# A nanobody on the helices of an adaptin-like protein

The target was a clathrin/coatomer adaptor adaptin-like N-terminal domain-containing protein from Methanobacterium, possibly just one domain of it.

Target sequence: METYSSTPIDQMKLDKDLNGLVKVLQQSDEFLKKEAVRAMGQVGTPACIKYLEKALKDEYPSVRAVALQSIGTLGSHDENTIPEDRIKENIVNLLHDKNWTVRYAAVESLSLLYGEESLDDITPFLLDENPHVKEAVFQAMDNFRKEK

Starting nanobody (VHH): EVQLLESGGGLVQPGGSLRLSCAASGRTSNFLFMGWFRQAPGKGREFVATILVEDDPTYYGDSVKGRFTISRDNSKNTAYLQMNSLRAEDTAVYYCAALLAESPRRNIPDSTNYWGQGTQVTVSS

Computed backbone of the complex, before any changes:
Amino acid sequence: METYSSTPIDQMKLDKDLNGLVKVLQQSDEFLKKEAVRAMGQVGTPACIKYLEKALKDEYPSVRAVALQSIGTLGSHDENTIPEDRIKENIVNLLHDKNWTVRYAAVESLSLLYGEESLDDITPFLLDENPHVKEAVFQAMDNFRKEK
Amino acid sequence: EVQLLESGGGLVQPGGSLRLSCAASGRTSNFLFMGWFRQAPGKGREFVATILVEDDPTYYGDSVKGRFTISRDNSKNTAYLQMNSLRAEDTAVYYCAALLAESPRRNIPDSTNYWGQGTQVTVSS
Repeated sequence: METYSSTPIDQMKLDKDLNGLVKVLQQSDEFLKKEAVRAMGQVGTPACIKYLEKALKDEYPSVRAVALQSIGTLGSHDENTIPEDRIKENIVNLLHDKNWTVRYAAVESLSLLYGEESLDDITPFLLDENPHVKEAVFQAMDNFRKEK
Repeated sequence: EVQLLESGGGLVQPGGSLRLSCAASGRTSNFLFMGWFRQAPGKGREFVATILVEDDPTYYGDSVKGRFTISRDNSKNTAYLQMNSLRAEDTAVYYCAALLAESPRRNIPDSTNYWGQGTQVTVSS
């Protein structure tokens, strides 16, 4: 009757073991990298920011997308300050990523971090080739419009 | 089928004004979005302005905020770009763009992008 087992990453998350998560992130395995990046976002300390920023440039699109999601979540809390100029520039560059899931995550991350100020960056992607990216942009615009 | 035709481009002195028009023909009842983009020689296409058809909210690129205004005709077939306080850096080919839903329900995943042919704006003393 065995359906689940804990992973070492789950334990590192519970223990807030950033050093352990960094070692996992340095491995080549796409799944492990992705899970470590997700866990860093959930641990949620400012020390995670530099590793999440590095993960934005990972070879795997799935890792870049999860890094964007983790930065968006982490940076949306009042307790955490993300350096606006460098991080924003990196995320804006990812709006042009070849992989649509990365572009999608970039739209959502900018919306979370910068609110309505993000609209001038993301609005051009209403014309994105991928319908999910279009929908994400439209939804963000519609949400901000209704809150006024 | 939809066609977008830009007009109103030309040569103007710095500090001057121009008004661009984008006339849409064909099946126009399902527009979701109309907007303007521009491309200077040797550069990528830059977002200028957009207007959503529902309630006409407007959004602008940083380089044109406060100087350019996008609007639509009451007939909903024409978008306008009023360009004031023009600078040399505004020199570009200006493209009209539109997003149409393929169905009456304004479903974004079914939507189609349309582009005009472009109109030249040159700001020179």

The site was mostly helical. The target's L119, T123, P124, L126, L127, F138 and M141 offered a largely hydrophobic surface, accompanied by acidic D120, D121, E129 and E135 and basic K134 and R145. The nanobody met it with all three CDRs and part of its framework. Numbering runs sequentially along each chain, with no antibody scheme, and residues named here from 119 upward are the target's, while lower numbers are the binder's.

All structures and binding changes were computed, and none was confirmed by measurement. At each step, a script made substitutions in the parent, the best design so far.

## CDR3 and target L127

Step 1 was A97N, at the base of CDR3, where the alanine just grazed target L127. Predicted recognition of the target was far poorer than in the parent. The variant had no reliable pose, so its contacts could not be read. A larger, polar side chain may have been hard to fit so near a leucine. The parent stayed.

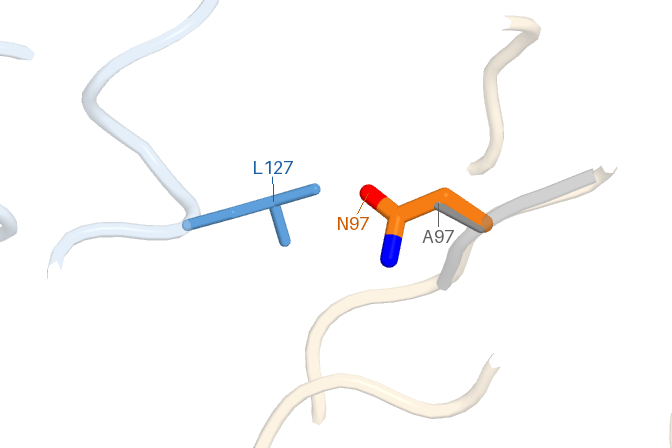
A97N near target L127, with the variant laid onto the parent's pose, the old side chain gray, the new one orange and the target's residues blue. The close-ups each come from a single predicted structure, whose polar contacts are dashed; the description keeps to bonds found in a majority of the models.

Step 2, R106D, reversed the charge of a CDR3 residue that had no lasting contact with the target. Binding was expected to be about the same. The aspartate found no partner either, which probably explains why so drastic a chemical change mattered so little. It was not kept.

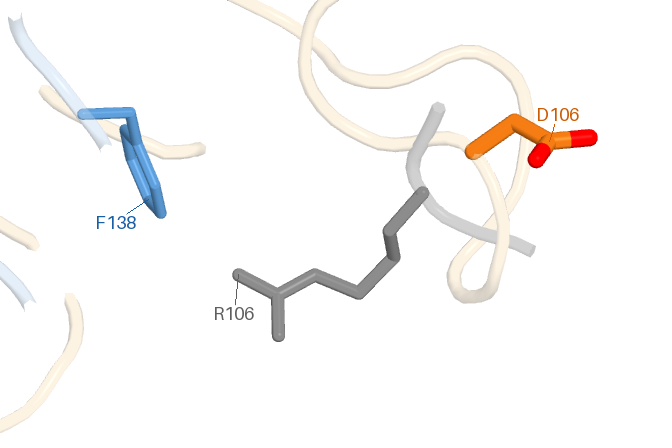
R106D, shown with target F138.

Step 3 was N113W. This CDR3 asparagine lay against target L127 and hydrogen-bonded to both its backbone and K134. The variant was predicted to be a far weaker binder and was dropped. It had no convincing pose. Tryptophan is much bulkier and cannot reproduce an amide's pairing of donor and acceptor, so it plausibly upset both the fit and the hydrogen bonds.

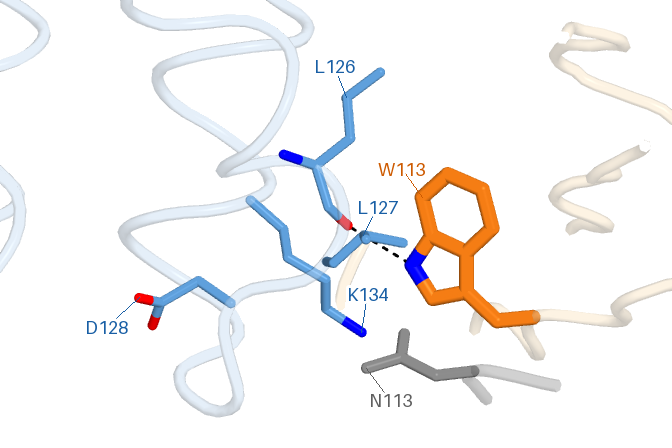
N113W beside target L126, L127, D128 and K134.

## Around F138 and the base of CDR3

Step 4, L32F, changed a CDR1 leucine that made no consistent contact with the target. Swapping in phenylalanine left the binder stronger in the prediction. The ring packed against target L126 and F138, apparently reaching hydrophobic surface that leucine had missed. The gain came even though binder D55 lost its salt bridge to R145 and Y59 lost touch with M141. This variant became the parent.

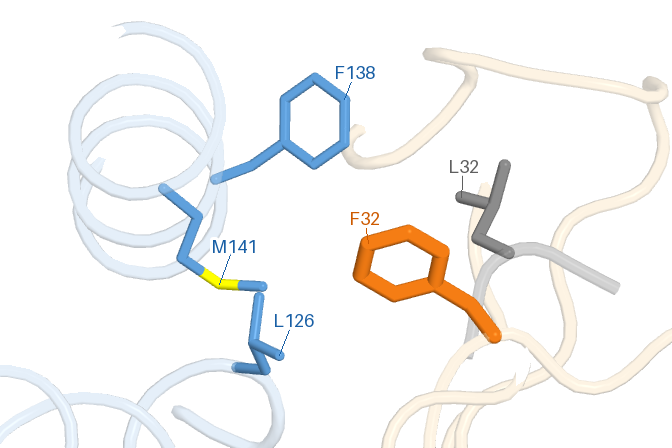
L32F with target L126, F138 and M141.

Step 5, N113D, returned to the asparagine that bonded to target K134 and the L127 backbone. Computed recognition was far poorer, and the parent was retained. No dependable pose emerged. Aspartate has nearly the same shape as asparagine, but its charged side chain cannot donate a hydrogen bond, so the lost ability to pair with a backbone carbonyl was a likely cause.

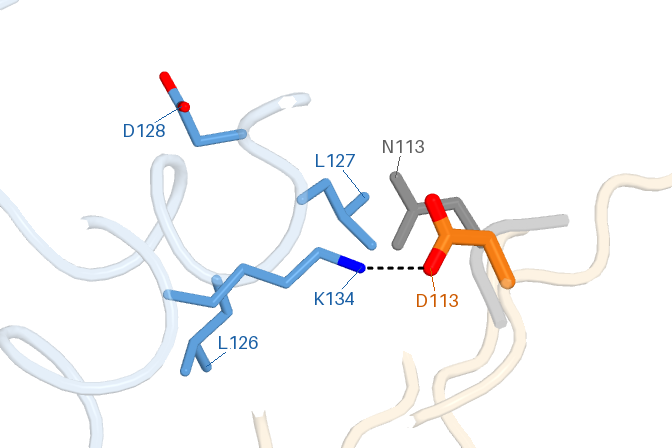
N113D with target L126, L127, D128 and K134.

Step 6 combined T50V/P104R/S111M. In CDR2, T50 rested on target T123. In CDR3, P104 had no regular partner, while S111 hydrogen-bonded to K134 through both backbone and side chain. The trio was expected to weaken binding and was set aside. V50 still met T123, R104 made no stable contact, and M111 traded the hydrogen bonds for packing on K134, E135 and F138, while binder I108 lost F138. That trade, or the loss of proline's rigidity, could have been costly, but the effects could not be separated.

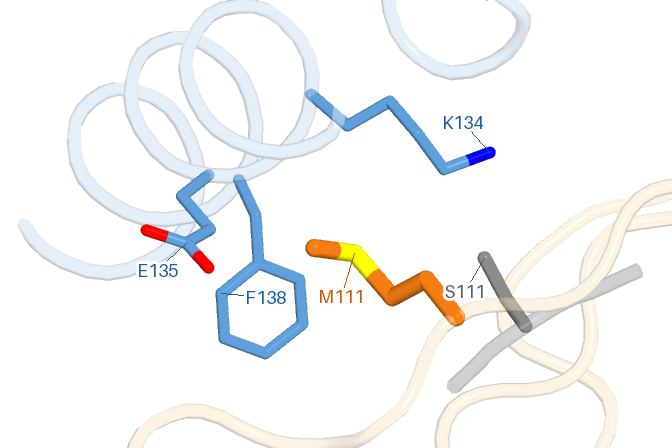
S111M with target K134, E135 and F138.

Step 7 was F32V/I108P/N113D. F32 had packed on target L126 and F138, I108 on K134 and F138, and N113 had bonded to L127 and K134. The variant was modelled as a far weaker binder and was discarded. Its pose was too uncertain to interpret. N113D alone had done similar damage, so it could account for the result without the other two.

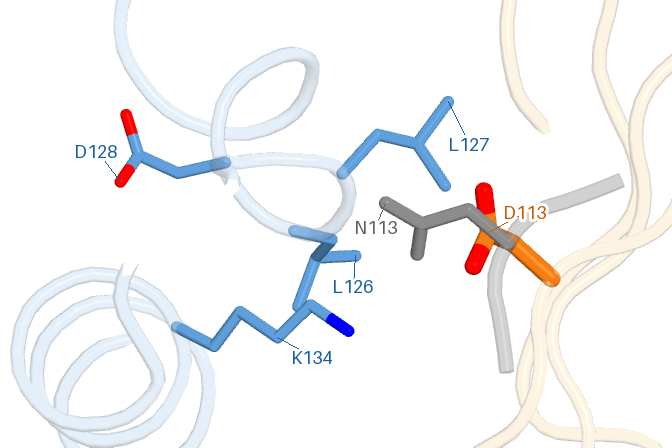
The N113D substitution of step 7, near target L126, L127, D128 and K134.

Step 8, A97L, revisited the alanine at the edge of target L127. Swapping in leucine left predicted binding far weaker, and the parent stood. Again there was no trustworthy pose. With polar asparagine and hydrophobic leucine faring alike, size looked a more likely problem than polarity.

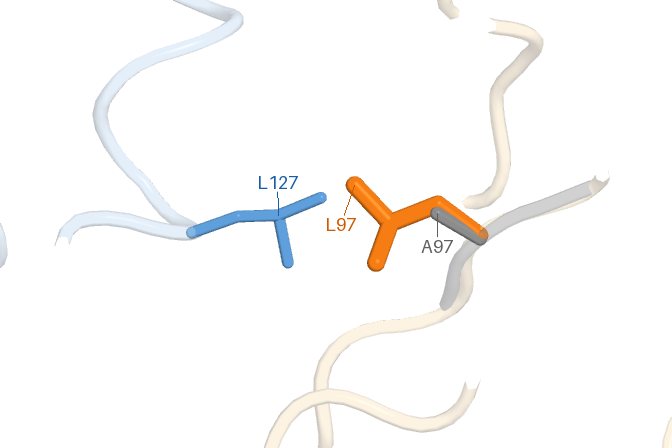
A97L near target L127, with the variant laid onto the parent's pose.

## The hydrophobic middle of the site

Step 9 brought F32M/A98I/R105V. F32 lay on target L126 and F138, while in CDR3 A98 only brushed L127 and R105 had no persistent contact. Predicted recognition was poorer than in the parent, which was kept. M32 held F138 but not L126, I98 still only brushed L127, and V105 stayed unengaged. Reduced packing at position 32 was one possible cause, though changes within CDR3 could equally have mattered.

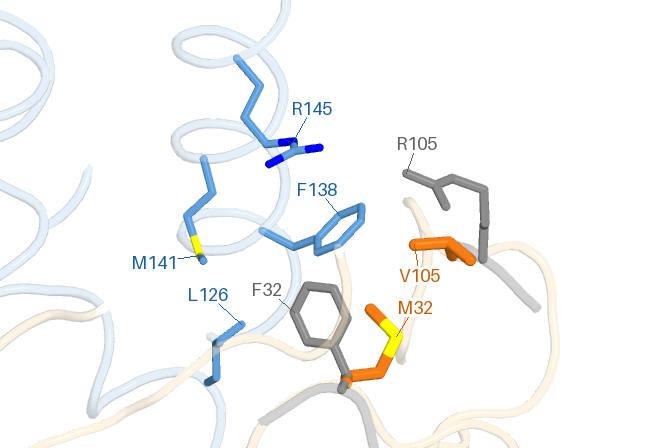
F32M and R105V with target L126, F138, M141 and R145.

Step 10 was F32V/L52I/I108P. The old residues touched target L126 and F138 (F32), M141 (L52, in CDR2), and K134 and F138 (I108). Binding was expected to be neither stronger nor weaker, so the parent remained. V32 kept only F138, I52 stayed on M141, and P108 packed on K134, E135 and F138. Binder E54 also gained a salt bridge to R145, so gains may have offset losses. Since F32V and I108P were tolerated here, N113D looked all the more responsible for step 7.

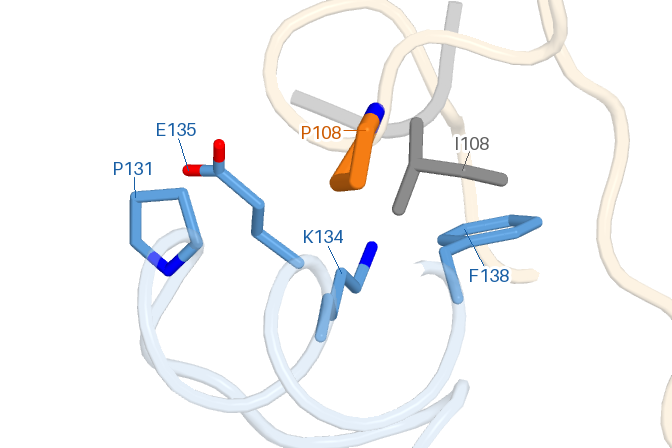
I108P with target P131, K134, E135 and F138.

Step 11 combined F33L/T50V/S111M. F33, in CDR1, packed on target L126 and L127, T50 sat on T123, and S111 hydrogen-bonded to K134. The variant was predicted to be a stronger binder and became the parent. L33 kept both leucine contacts, V50 only skimmed T123, and M111 settled on F138, while binder L99 and W115 lost contact with L127.

The only differences from step 6 were F33L and the absence of P104R. A smaller residue at 33 may have let the surfaces fit better, or P104R may have masked a benefit of the shared pair. No single substitution could be credited.

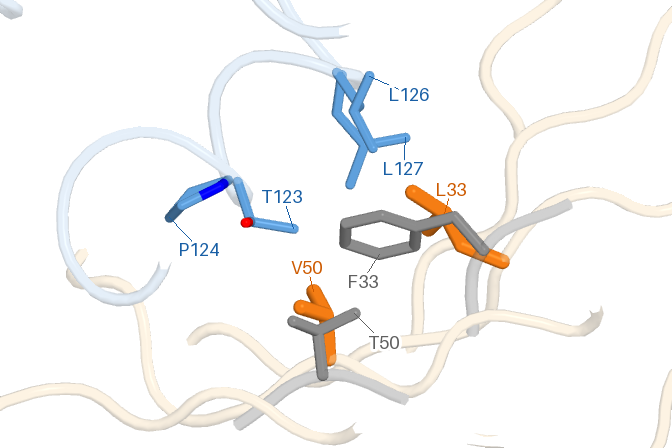
F33L and T50V with target T123, P124, L126 and L127.

Step 12, L99Y, changed a CDR3 leucine that now packed on target L126 and F138. Swapping in tyrosine made modelled binding far weaker, and it was not adopted. Y99 kept only L126, and the nanobody shifted. Binder L33 left L127, F37 left P124, and Y60 lost its backbone hydrogen bond to D120. New contacts with target T123, M141 and D142 did not compensate. The ring was probably too large for the space leucine had filled.

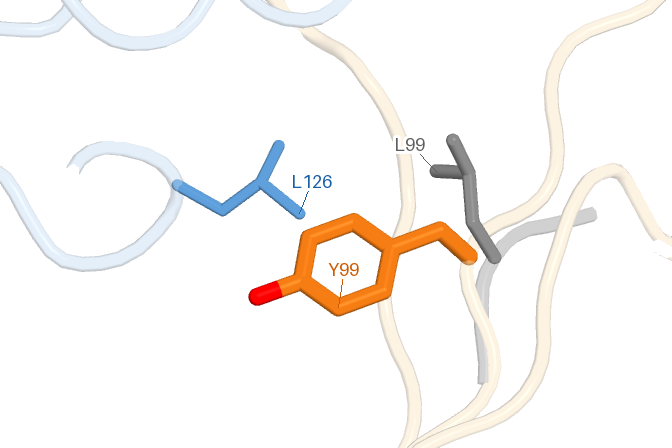
L99Y beside target L126, with the parent laid onto the new pose.

## The charged rim and the center of the site

Step 13 was R105S/I108P/N113D. In this parent, R105 had no steady partner and I108 just reached target E135. N113 packed on L127 and hydrogen-bonded to its backbone, E129 and K134. Computed recognition was far poorer, and the substitutions were dropped.

This time there was a pose to inspect. S105 remained unengaged and P108 packed on E135 and F138. D113 formed a salt bridge with K134 but lost the bonds to E129 and the L127 backbone, as might be expected without a donor. Farther away, binder Y60 lost its hydrogen bond to D120 and K65 its packing there. Given step 5, N113D was the likeliest cause.

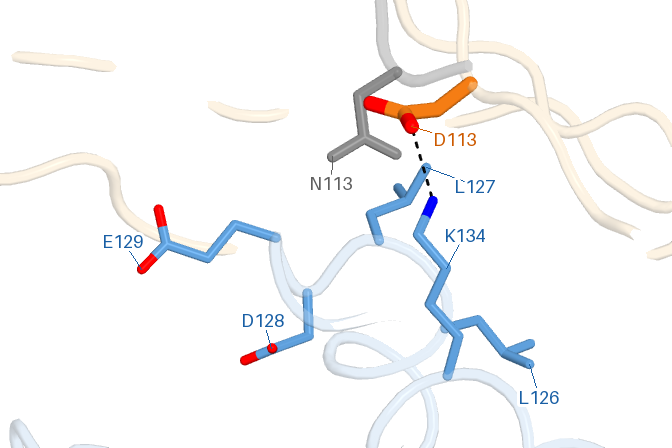
The N113D substitution of step 13, with target L126, L127, D128, E129 and K134.

Step 14, E54Q, neutralized the CDR2 glutamate that formed a salt bridge with target R145. Binding was expected to weaken, so the glutamate stayed. Q54 made no lasting contact, although binder L99 regained L127. Because glutamine is similar in size, the charge seemed to be what counted.

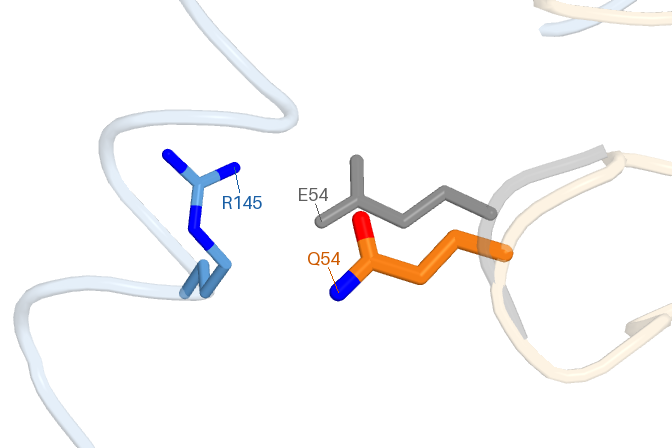
E54Q with target R145.

Step 15 was L33V/E54I/N113D. L33 had packed on target L126 and L127, E54 had paired with R145, and N113 had bonded to L127, E129 and K134. The variant was predicted to be a far weaker binder and was not carried forward. The shorter V33 reached only L126, I54 had no stable partner, and D113 retained just a salt bridge to K134. The hold on D120 loosened again. Each substitution removed a contact, so all may have contributed.

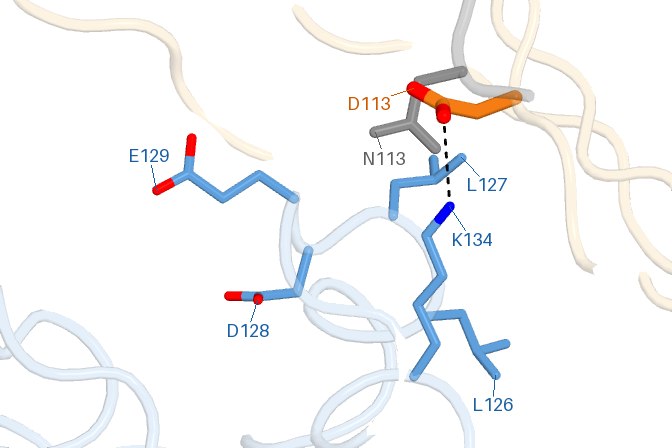
The N113D substitution of step 15, with target L126, L127, D128, E129 and K134.

Step 16, N113H, again replaced the asparagine linking target L127, E129 and K134. Swapping in histidine left computed binding far weaker, and the parent held. H113 packed on L127 and bonded to K134, but missed E129 and the L127 backbone. The L33 contact with L127 and the Y60 bond to D120 went too. Histidine can donate a hydrogen bond, so the site seemed to need the amide's geometry as well as its chemistry.

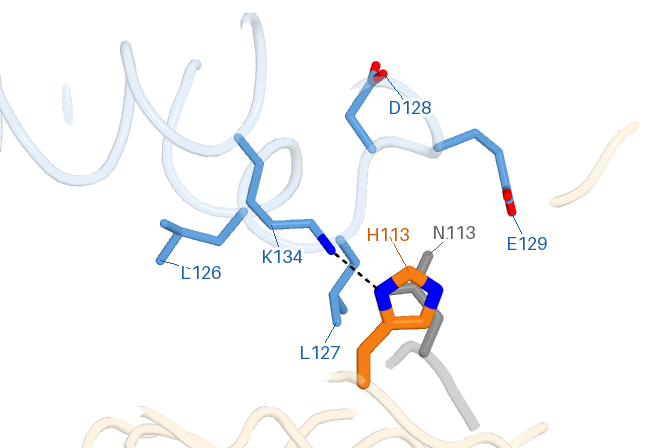
N113H with target L126, L127, D128, E129 and K134.

Step 17, L99W, replaced the leucine resting on target L126 and F138. Predicted recognition was far poorer than in the parent, which was kept. W99 made no consistent contact, and the pose moved, pulling binder L33 off L127, F37 off P124 and Y59 off T123, while new contacts formed with T123, M141 and R145. As with tyrosine, excess bulk probably displaced the nanobody.

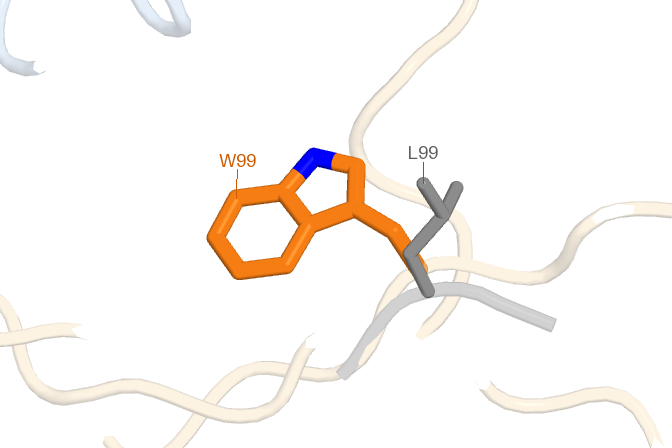
L99W, with the parent laid onto the new pose and no target residue close enough to draw.

## What the predictions favor

The best design was the step 11 variant, carrying L32F/F33L/T50V/S111M. It was predicted to bind far better than the starting nanobody, with moderate confidence in the modelled interface.

Final sequence: EVQLLESGGGLVQPGGSLRLSCAASGRTSNFFLMGWFRQAPGKGREFVAVILVEDDPTYYGDSVKGRFTISRDNSKNTAYLQMNSLRAEDTAVYYCAALLAESPRRNIPDMTNYWGQGTQVTVSS

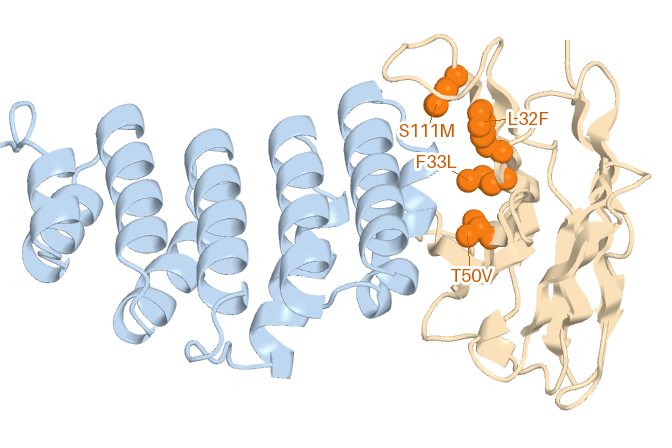
The final complex, with the target pale blue, the binder pale orange and side chains that differ from the start as orange spheres.

The predictions favored close hydrophobic packing over the target's L126, L127 and F138, supplied by binder L33, L99 and M111, though L33 and M111 were never tested alone. Phenylalanine at 32 helped when introduced, but was not a steady contact in the final model, and valine was tolerated there in one combination. Binder F37 and F47 on P124, L52 on M141, and Y59 on L119, D120 and T123 extended the packed surface.

Around that surface, the models favored asparagine at 113 to link the L127 backbone, E129 and K134, and an acidic residue at 54 facing R145. Binder Y60 and K65 held D120, and the Y60 bond vanished in several variants predicted to be much weaker. Position 106 tolerated a charge reversal.

The changes to avoid, by these predictions, were enlarging A97, putting a large aromatic at 99, removing the charge at 54, and replacing N113, even with an aspartate that could form a salt bridge to the target's K134.